Q: The target is a Replication protein A C-terminal domain-containing protein from unclassified Candidatus Dadabacteria, possibly just one domain of it, and the binder is a 113-residue nanobody.

Target sequence: MDLLETYQKSVWVIRYLKKHQRGVASPGVNIDEIARAFRIKRADIYPAIDYLIKEGYVVRPDESNDGLIRLTYKALTTL

Starting nanobody: QVQLQESGGGLVQAGGSLRLSCAASGNSLDLLFLGWYRQAPGKEREFVAAIILATRTVYADSVKGRFTISRDNAKNTVYLQMNSLKPEDTAVYYCASLADPYWGQGTQVTVSS

Modelled complex:
């Protein structure tokens, strides 16, 4: 596991979400869509997503659909 | 697009210190993920240190305890304080965003015996 690679992918995820999400009420963006946009495997993006969730910048907004993520209010106001 | 300018390099004797500066302007997201890389003659560019999300610091093992990265948010400037310098630290040092590194000319650090 490459920690630097995880941080680099974290920036890519934030940038993608900021561009494609419409505020704090967003239903979320599909992780598969993000992985396809970066041309990487879904499994390779999870360490970045887990890191961002742990830090409070990303959340899974729908318990019944864990394929969706969005930026939190903290992320939208500090990033 | 972020604009980054390195400065502060020079010639120093082993055991000495230098402080590098990276003046930054532009996109605020890229400013939250700044780091230092270095490239010695005949070697590949390697990661040195980064400051992430304006607060978290990360260091390569070879510089831990000797180098300190910090940020002055008022000046949008990132610093690399290099102490206990060794000849092995001789390199061109580059400041870049972790997300999308773009390599300028860098700043030369030369550590003599």
């Amino acid at each position: 596991m490459d920690l630097l690679e995880t941080y680099q992918k974290s920036v890519w995820v934030i940038r993608y979400l900021k561009k494609h999400q419409r505020g704090v009420a967003s239903p979320g963006v599909n992780i598969d869509e993000i992985a396809r946009a970066f041309r990487i495997k879904r499994a390779d993006i999870y360490p970045a997503i887990d890191y961002l969730i742990k830090e409070g910048y990303v959340v899974r907004p729908d318990e019944s659909n864990d394929g969706l993520i969005r930026l939190t209010y903290k992320a939208l106001t500090t990033l | 697009q972020v604009q980054l300018q390195e400065s502060g390099g020079g010639l120093v004797q082993a055991g000495g210190s230098l402080r590098l500066s990276c003046a930054a302007s532009g996109n605020s997201l890229d400013l939250l993920f700044l780091g230092w890389y270095r490239q010695a003659p005949g070697k590949e560019r390697e990661f040195v240190a980064a400051i992430i999300l304006a607060t978290r610091t990360v260091y390569a093992d070879s510089v831990k305890g000797r180098f300190t990265i910090s940020r002055d948010n008022a000046k949008n400037t990132v610093y690399l304080q290099m102490n206990s310098l060794k000849p092995e630290d001789t390199a061109v040092y580059y400041c870049a965003s972790l997300a999308d590194p773009y390599w300028g000319q860098g700043t030369q650090v030369t550590v003599s015996s």

How does this design sit on the target?

A: The model cannot place it with confidence. All structures and binding effects here come from computation, not measurement. Residues are numbered sequentially along each chain, not by an antibody scheme. Each candidate adds mutations to the parent sequence, the best nanobody so far.

Q: Are L29Y, V58I and A99I together predicted to help or hurt?

A: Neither. These mutations enlarge one side chain in each of CDR1, CDR2 and CDR3, but the nanobody still has no reliable placement, so there are no contacts to interpret. The starting design remains the parent sequence.

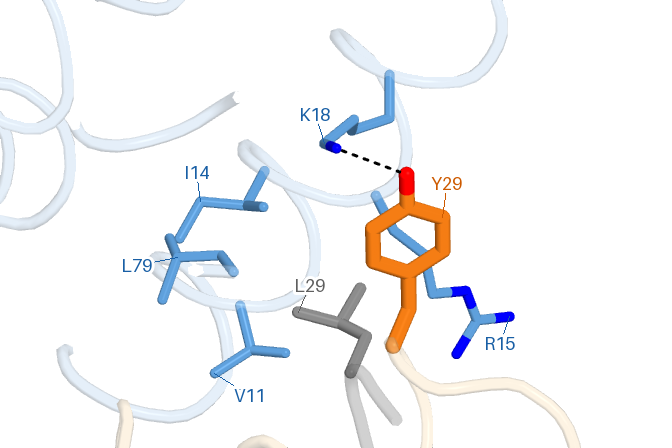
L29Y near target V11, I14, R15, K18 and L79, with the old side chain gray, the new one orange and the target's residues blue. These views use one predicted model apiece and draw its polar contacts as dashes; a bond that most other predictions lack is treated as absent in the text.

Q: Is the F33V and I52Y candidate a predicted gain or loss for binding?

A: Seemingly a gain, and a defined binding mode appears. V33 in CDR1 rests against target Y7, while Y52 in CDR2 lies against target Y7, S10 and Y51. Shrinking one side chain while enlarging the other may improve the fit around that helical surface, though neither can be credited alone. This candidate becomes the parent sequence.

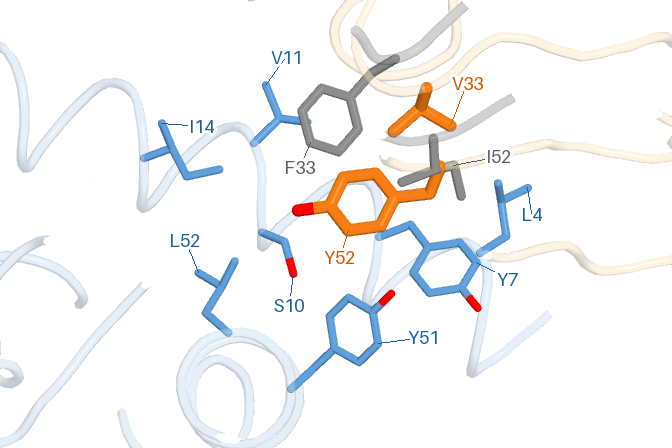
I52Y and F33V with target L4, Y7, S10, V11 and Y51.

Q: Is predicted binding lower or higher after V33Y and A54V?

A: Higher. Where valine reached only target Y7, Y33 spans target L4, Y7 and Q8 and hydrogen-bonds to the backbone of L4. Tyrosine plausibly suits this spot by combining a broad ring with a polar tip. V54 in CDR2, like the alanine before it, makes no lasting contact.

Elsewhere, binder L32 now meets target I14, and binder Y52 adds packing on target V11 and a hydrogen bond to S10, while binder L98 loses its packing on target L4. Both mutations carry forward.

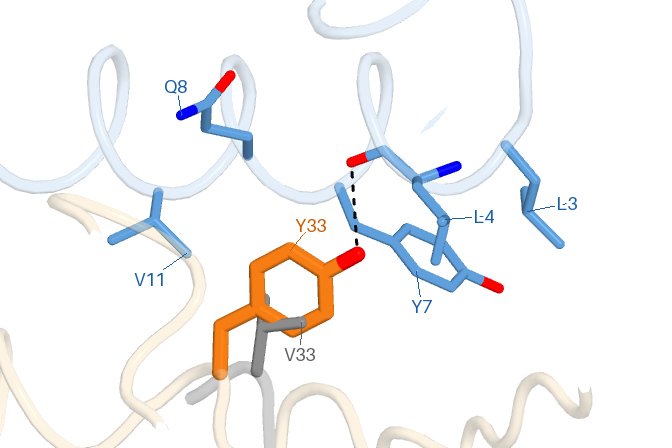
V33Y with target L4, Y7, Q8 and V11.

Q: Do L53V and D100Y help or hurt in the model?

A: They hurt badly, leaving the nanobody without a dependable position. In the parent sequence, L53 in CDR2 leans on target Y57, and D100 in CDR3 forms a salt bridge with target R15. Valine has less reach and tyrosine has no negative charge, so either could be responsible. Neither is kept.

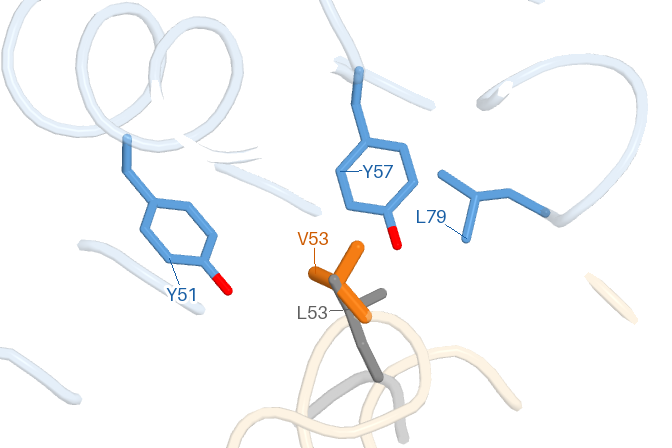
L53V with target Y51, Y57 and L79.

Q: Is the Y33E and Y52D candidate a computed gain or loss?

A: Seemingly a large loss. The binder's tyrosines cover target L4, Y7, Q8, V11 and Y51 between them, and with acids in their place no convincing complex forms. Burying carboxylates against this uncharged surface is probably costly. The parent sequence stands.

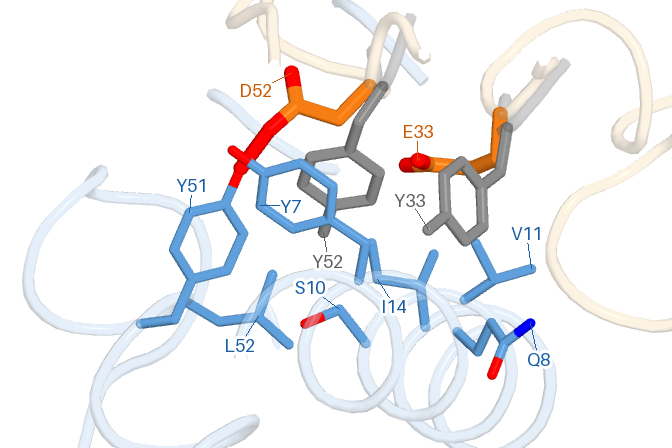
Y52D and Y33E with target Y7, Q8, S10, V11 and Y51.

Q: Is expected binding lower or higher after Y33S and Y52K?

A: Much lower, with no settled placement. Serine keeps a hydroxyl but is probably too short to reach the target L4 backbone as Y33 does. Lysine brings a charge to where Y52 lies against target Y7, V11 and Y51. The patch seems no more welcoming to this pair than to the acids, and both mutations are dropped.

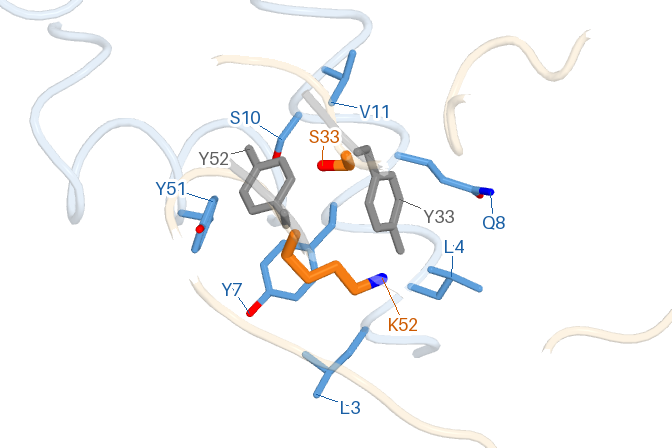
Y52K and Y33S with target L4, Y7, S10, V11 and Y51.

Q: Are L29E and L98N predicted to help or hurt?

A: They hurt greatly and are discarded. L29 in CDR1 lies along target R15, K18 and L79, and L98 in CDR3 makes a backbone hydrogen bond to target Q8. Glutamate might seem a match for those basic residues, yet the model can no longer place the nanobody. Nonpolar contact with their long side chains may matter more, or asparagine may disturb CDR3.

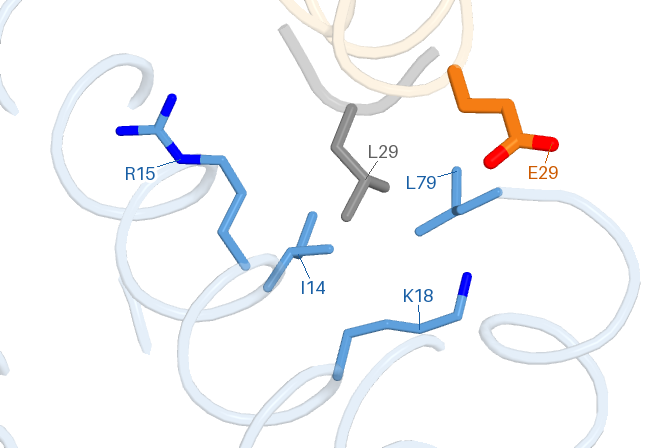
L29E, with the variant laid onto the earlier design's pose, near target I14, R15, K18 and L79.

Q: Is the L32I and L98I candidate a gain or a loss in the prediction?

A: Seemingly a heavy loss. In the parent sequence, L32 in CDR1 touches target V11 and I14, and the L98 backbone bonds to target Q8; the candidate has no trustworthy pose. Isoleucine is similarly hydrophobic but branches closer to the backbone, which may upset either loop. Both leucines stay.

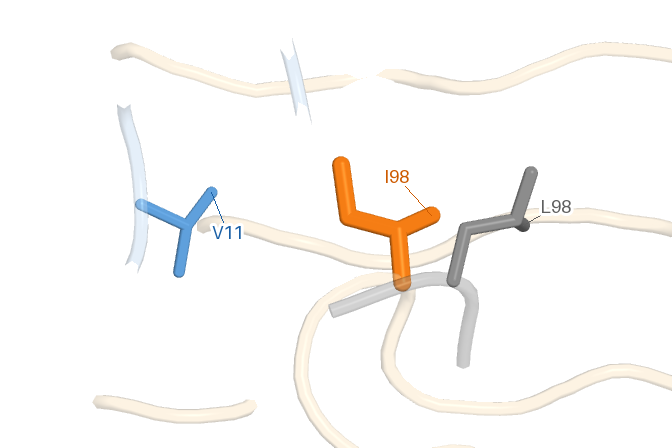
L98I with target V11.

Q: Is modelled binding lower or higher after L29F, L32I and Y52F?

A: Far lower, and the binding mode becomes uncertain. F29 puts a rigid ring where leucine meets target R15, K18 and L79, while F52 lacks the hydroxyl available for bonding to target S10. L32I, beside target V11 and I14, also appears in the previous candidate, making it a suspect without isolating it. The parent sequence is unchanged.

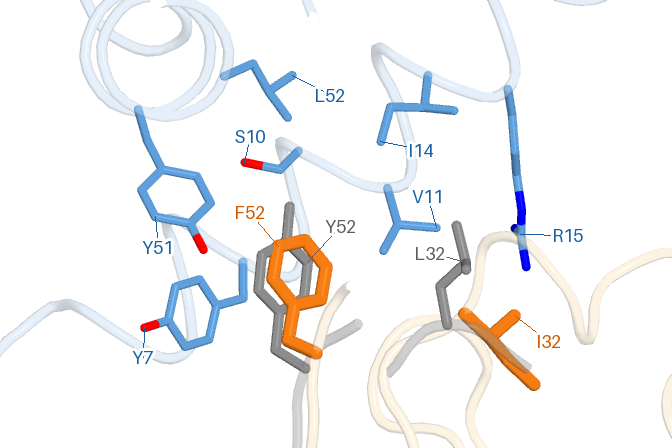
Y52F and L32I with target Y7, S10, V11, I14 and Y51.

Q: Do Y33M and L53W help or hurt predicted binding?

A: They hurt severely, and no reliable complex remains. Methionine offers neither the ring that Y33 lays against target Y7 nor the hydroxyl that can reach the target L4 backbone. Tryptophan may be too bulky where L53 meets target Y57. Neither carries forward.

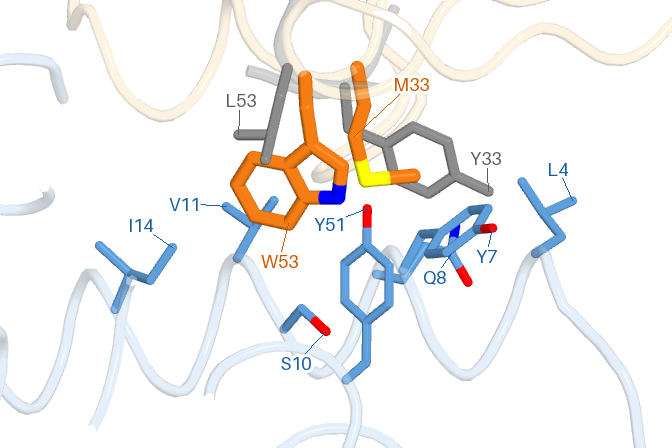
L53W and Y33M with target L4, Y7, Q8, V11 and Y51.

Q: Is the Y52L and L98N candidate an expected gain or loss?

A: Seemingly a large loss, without a firm placement. Leucine cannot reproduce the hydrogen bond from binder Y52 to target S10. L98N, however, recurs from another unfavorable candidate. Since L98 bonds to target Q8 through its backbone, any harm from asparagine would probably be indirect, through loop shape. The parent sequence stays.

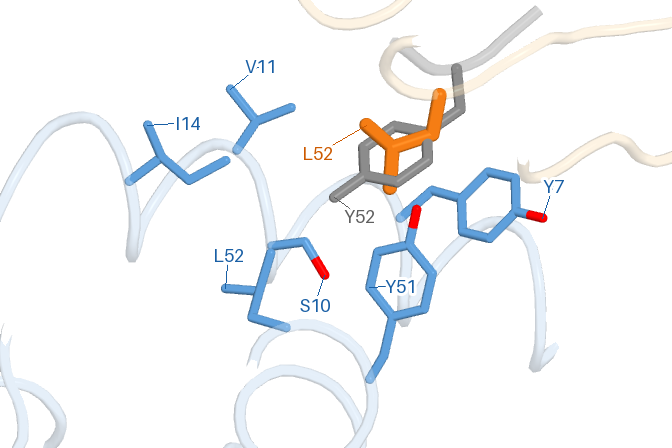
Y52L with target Y7, S10, V11 and Y51.

Q: Is computed binding lower or higher after L32D, Y33F and Y52I?

A: Much lower, although the nanobody still docks. D32 gives up leucine's contacts with target V11 and I14. F33 shifts onto those residues, leaving target L4, Y7 and Q8 and losing the backbone hydrogen bond, while I52 retains only target Y7.

Binder L53 gains target Y51 and L52, but binder L29, R56 and V58 lose their packing on target K18, Y7 and L4, respectively. The interface appears to slip into a poorer arrangement, and the candidate is set aside.

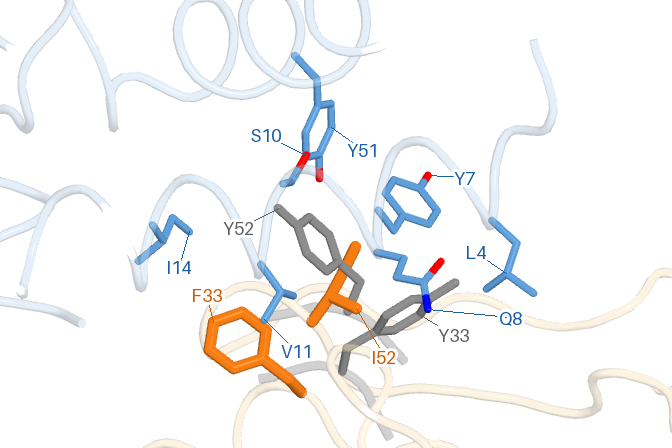
Y52I and Y33F with target L4, Y7, Q8, V11 and I14.

Q: Are D30A and R56Q predicted to help or hurt?

A: They hurt badly. D30 in CDR1 forms a salt bridge with target R15. R56 in CDR2 forms one with target E55, hydrogen-bonds to target Y51 and lies against target Y7. With both charges removed, the model finds no secure position, though it is unclear which matters more. Both original residues stay.

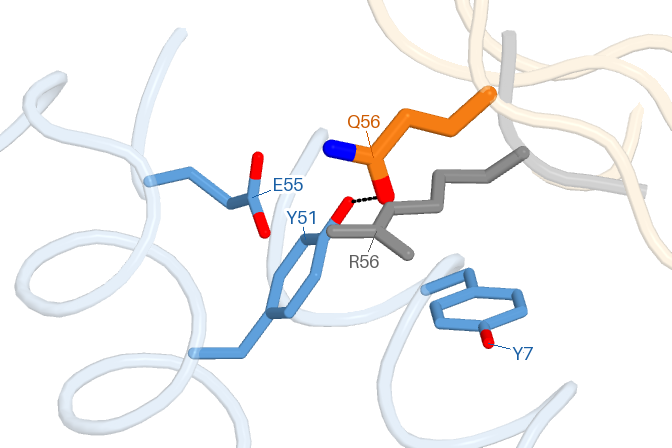
R56Q with target Y7, Y51 and E55.

Q: Is the S28P, Y52V and P101G candidate a modelled gain or loss?

A: Seemingly a large gain. V52 keeps only target Y7, giving up tyrosine's packing on target V11 and Y51 and its hydrogen bond to S10. Position 28 in CDR1 has no persistent contact before or after, and G101 in CDR3 loses proline's glancing touch on target Q8. Binder Y33 trades packing on target L4 for V11, binder L53 takes over target L79 from binder L29, and binder L32 loses target I14.

These contacts do not explain the gain. Proline may stiffen CDR1, glycine may relax CDR3, or valine may let its neighbors settle. All three enter the parent sequence.

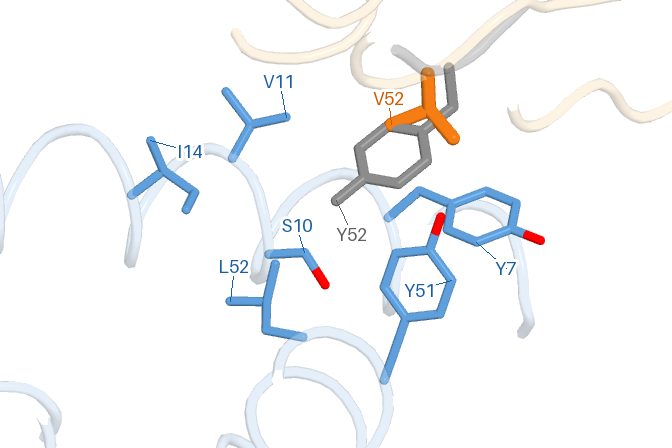
Y52V with target Y7, S10, V11 and Y51.

Q: Is predicted binding lower or higher after A99W and D100W?

A: Far lower, with no credible pose. A99 in CDR3 sits against target V11 and makes backbone hydrogen bonds to target Q8 and W12, a close approach that probably leaves little room for tryptophan. D100W also removes the salt bridge to target R15. Neither is retained.

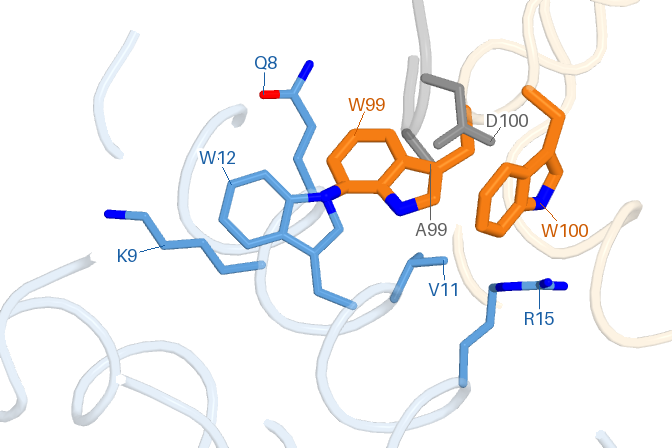
A99W and D100W with target Q8, V11, W12 and R15.

Q: Do L29V and R56S help or hurt in the prediction?

A: Neither. V29 keeps target R15 but no longer reaches K18. S56 exchanges arginine's packing on target Y7 and Y51, and its salt bridge with E55, for a hydrogen bond to Y51. Binder L53 gains target Y51 and binder V58 gains target L3, while binder Y33 loses target V11.

The bridge to target E55 thus looks dispensable here. That casts suspicion on D30A in the earlier pairing with R56Q, though both the replacement and the background differ. The parent sequence is kept.

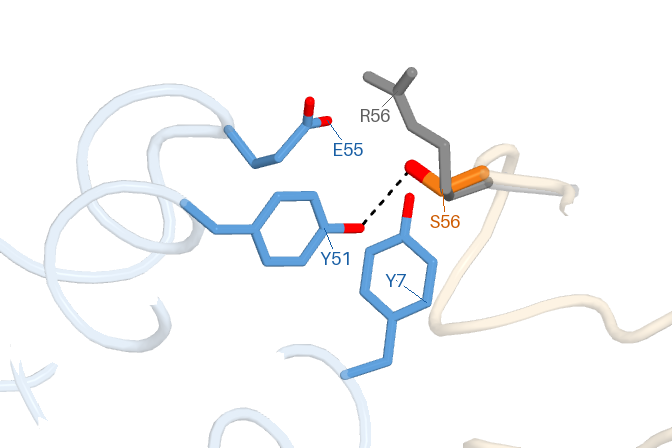
R56S with target Y7, Y51 and E55.

Q: Is the L29R, L53Y and D100G candidate a predicted gain or loss?

A: Seemingly a large loss, and the placement is no longer reliable. Arginine puts a positive charge where L29 meets target R15 and K18, while glycine removes D100's salt bridge to R15, an electrostatically unpromising combination. Tyrosine may also crowd the spot L53 occupies against target Y57 and L79. None carries forward.

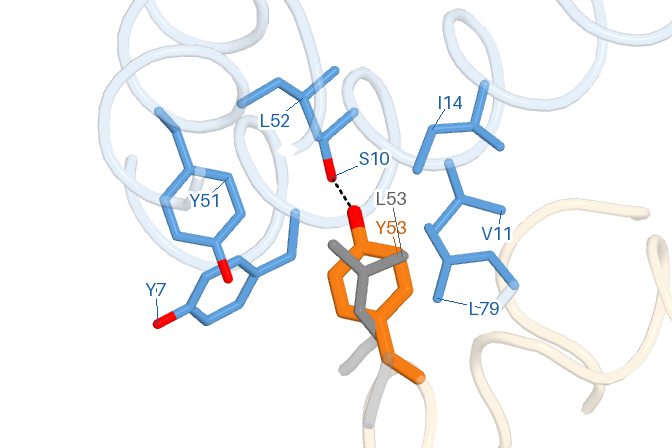
L53Y with target Y7, V11, I14, Y51 and L79.

Q: Which design comes out best overall?

A: The one carrying S28P, F33Y, I52V, A54V and P101G relative to the start. Its predicted binding is far better, and its modelled interface is confident.

Final nanobody: QVQLQESGGGLVQAGGSLRLSCAASGNPLDLLYLGWYRQAPGKEREFVAAIVLVTRTVYADSVKGRFTISRDNAKNTVYLQMNSLKPEDTAVYYCASLADGYWGQGTQVTVSS

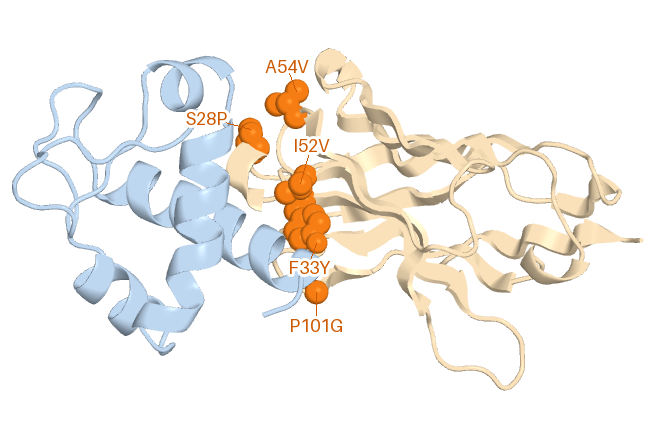
The whole final complex, with the target pale blue, the binder pale orange and the side chains that differ from the start as orange spheres.

Q: What does this target want from a binder?

A: The predictions favor uncharged, largely hydrophobic cover for the target helix bearing L4, Y7, Q8 and V11. Binder Y33 is central, with a ring for packing and a hydroxyl for the target L4 backbone. Around it, binder L32, V52, V58 and framework F47 supply nonpolar contact, and L53 reaches target Y57 and L79. In CDR3, L98 and a small A99 accompany backbone hydrogen bonds to target Q8 and W12.

Near target R15, the predictions favor acids at binder 30 and 100 and an aliphatic residue at 29. Binder 56 appears more flexible, taking arginine or serine beside target Y51.

They disfavor candidates with charges at binder 29, 32, 33 or 52, large rings at 53 or 99, a replacement for L98, or the loss of either acid facing target R15. Because every mutation comes in combination, these preferences remain inferences.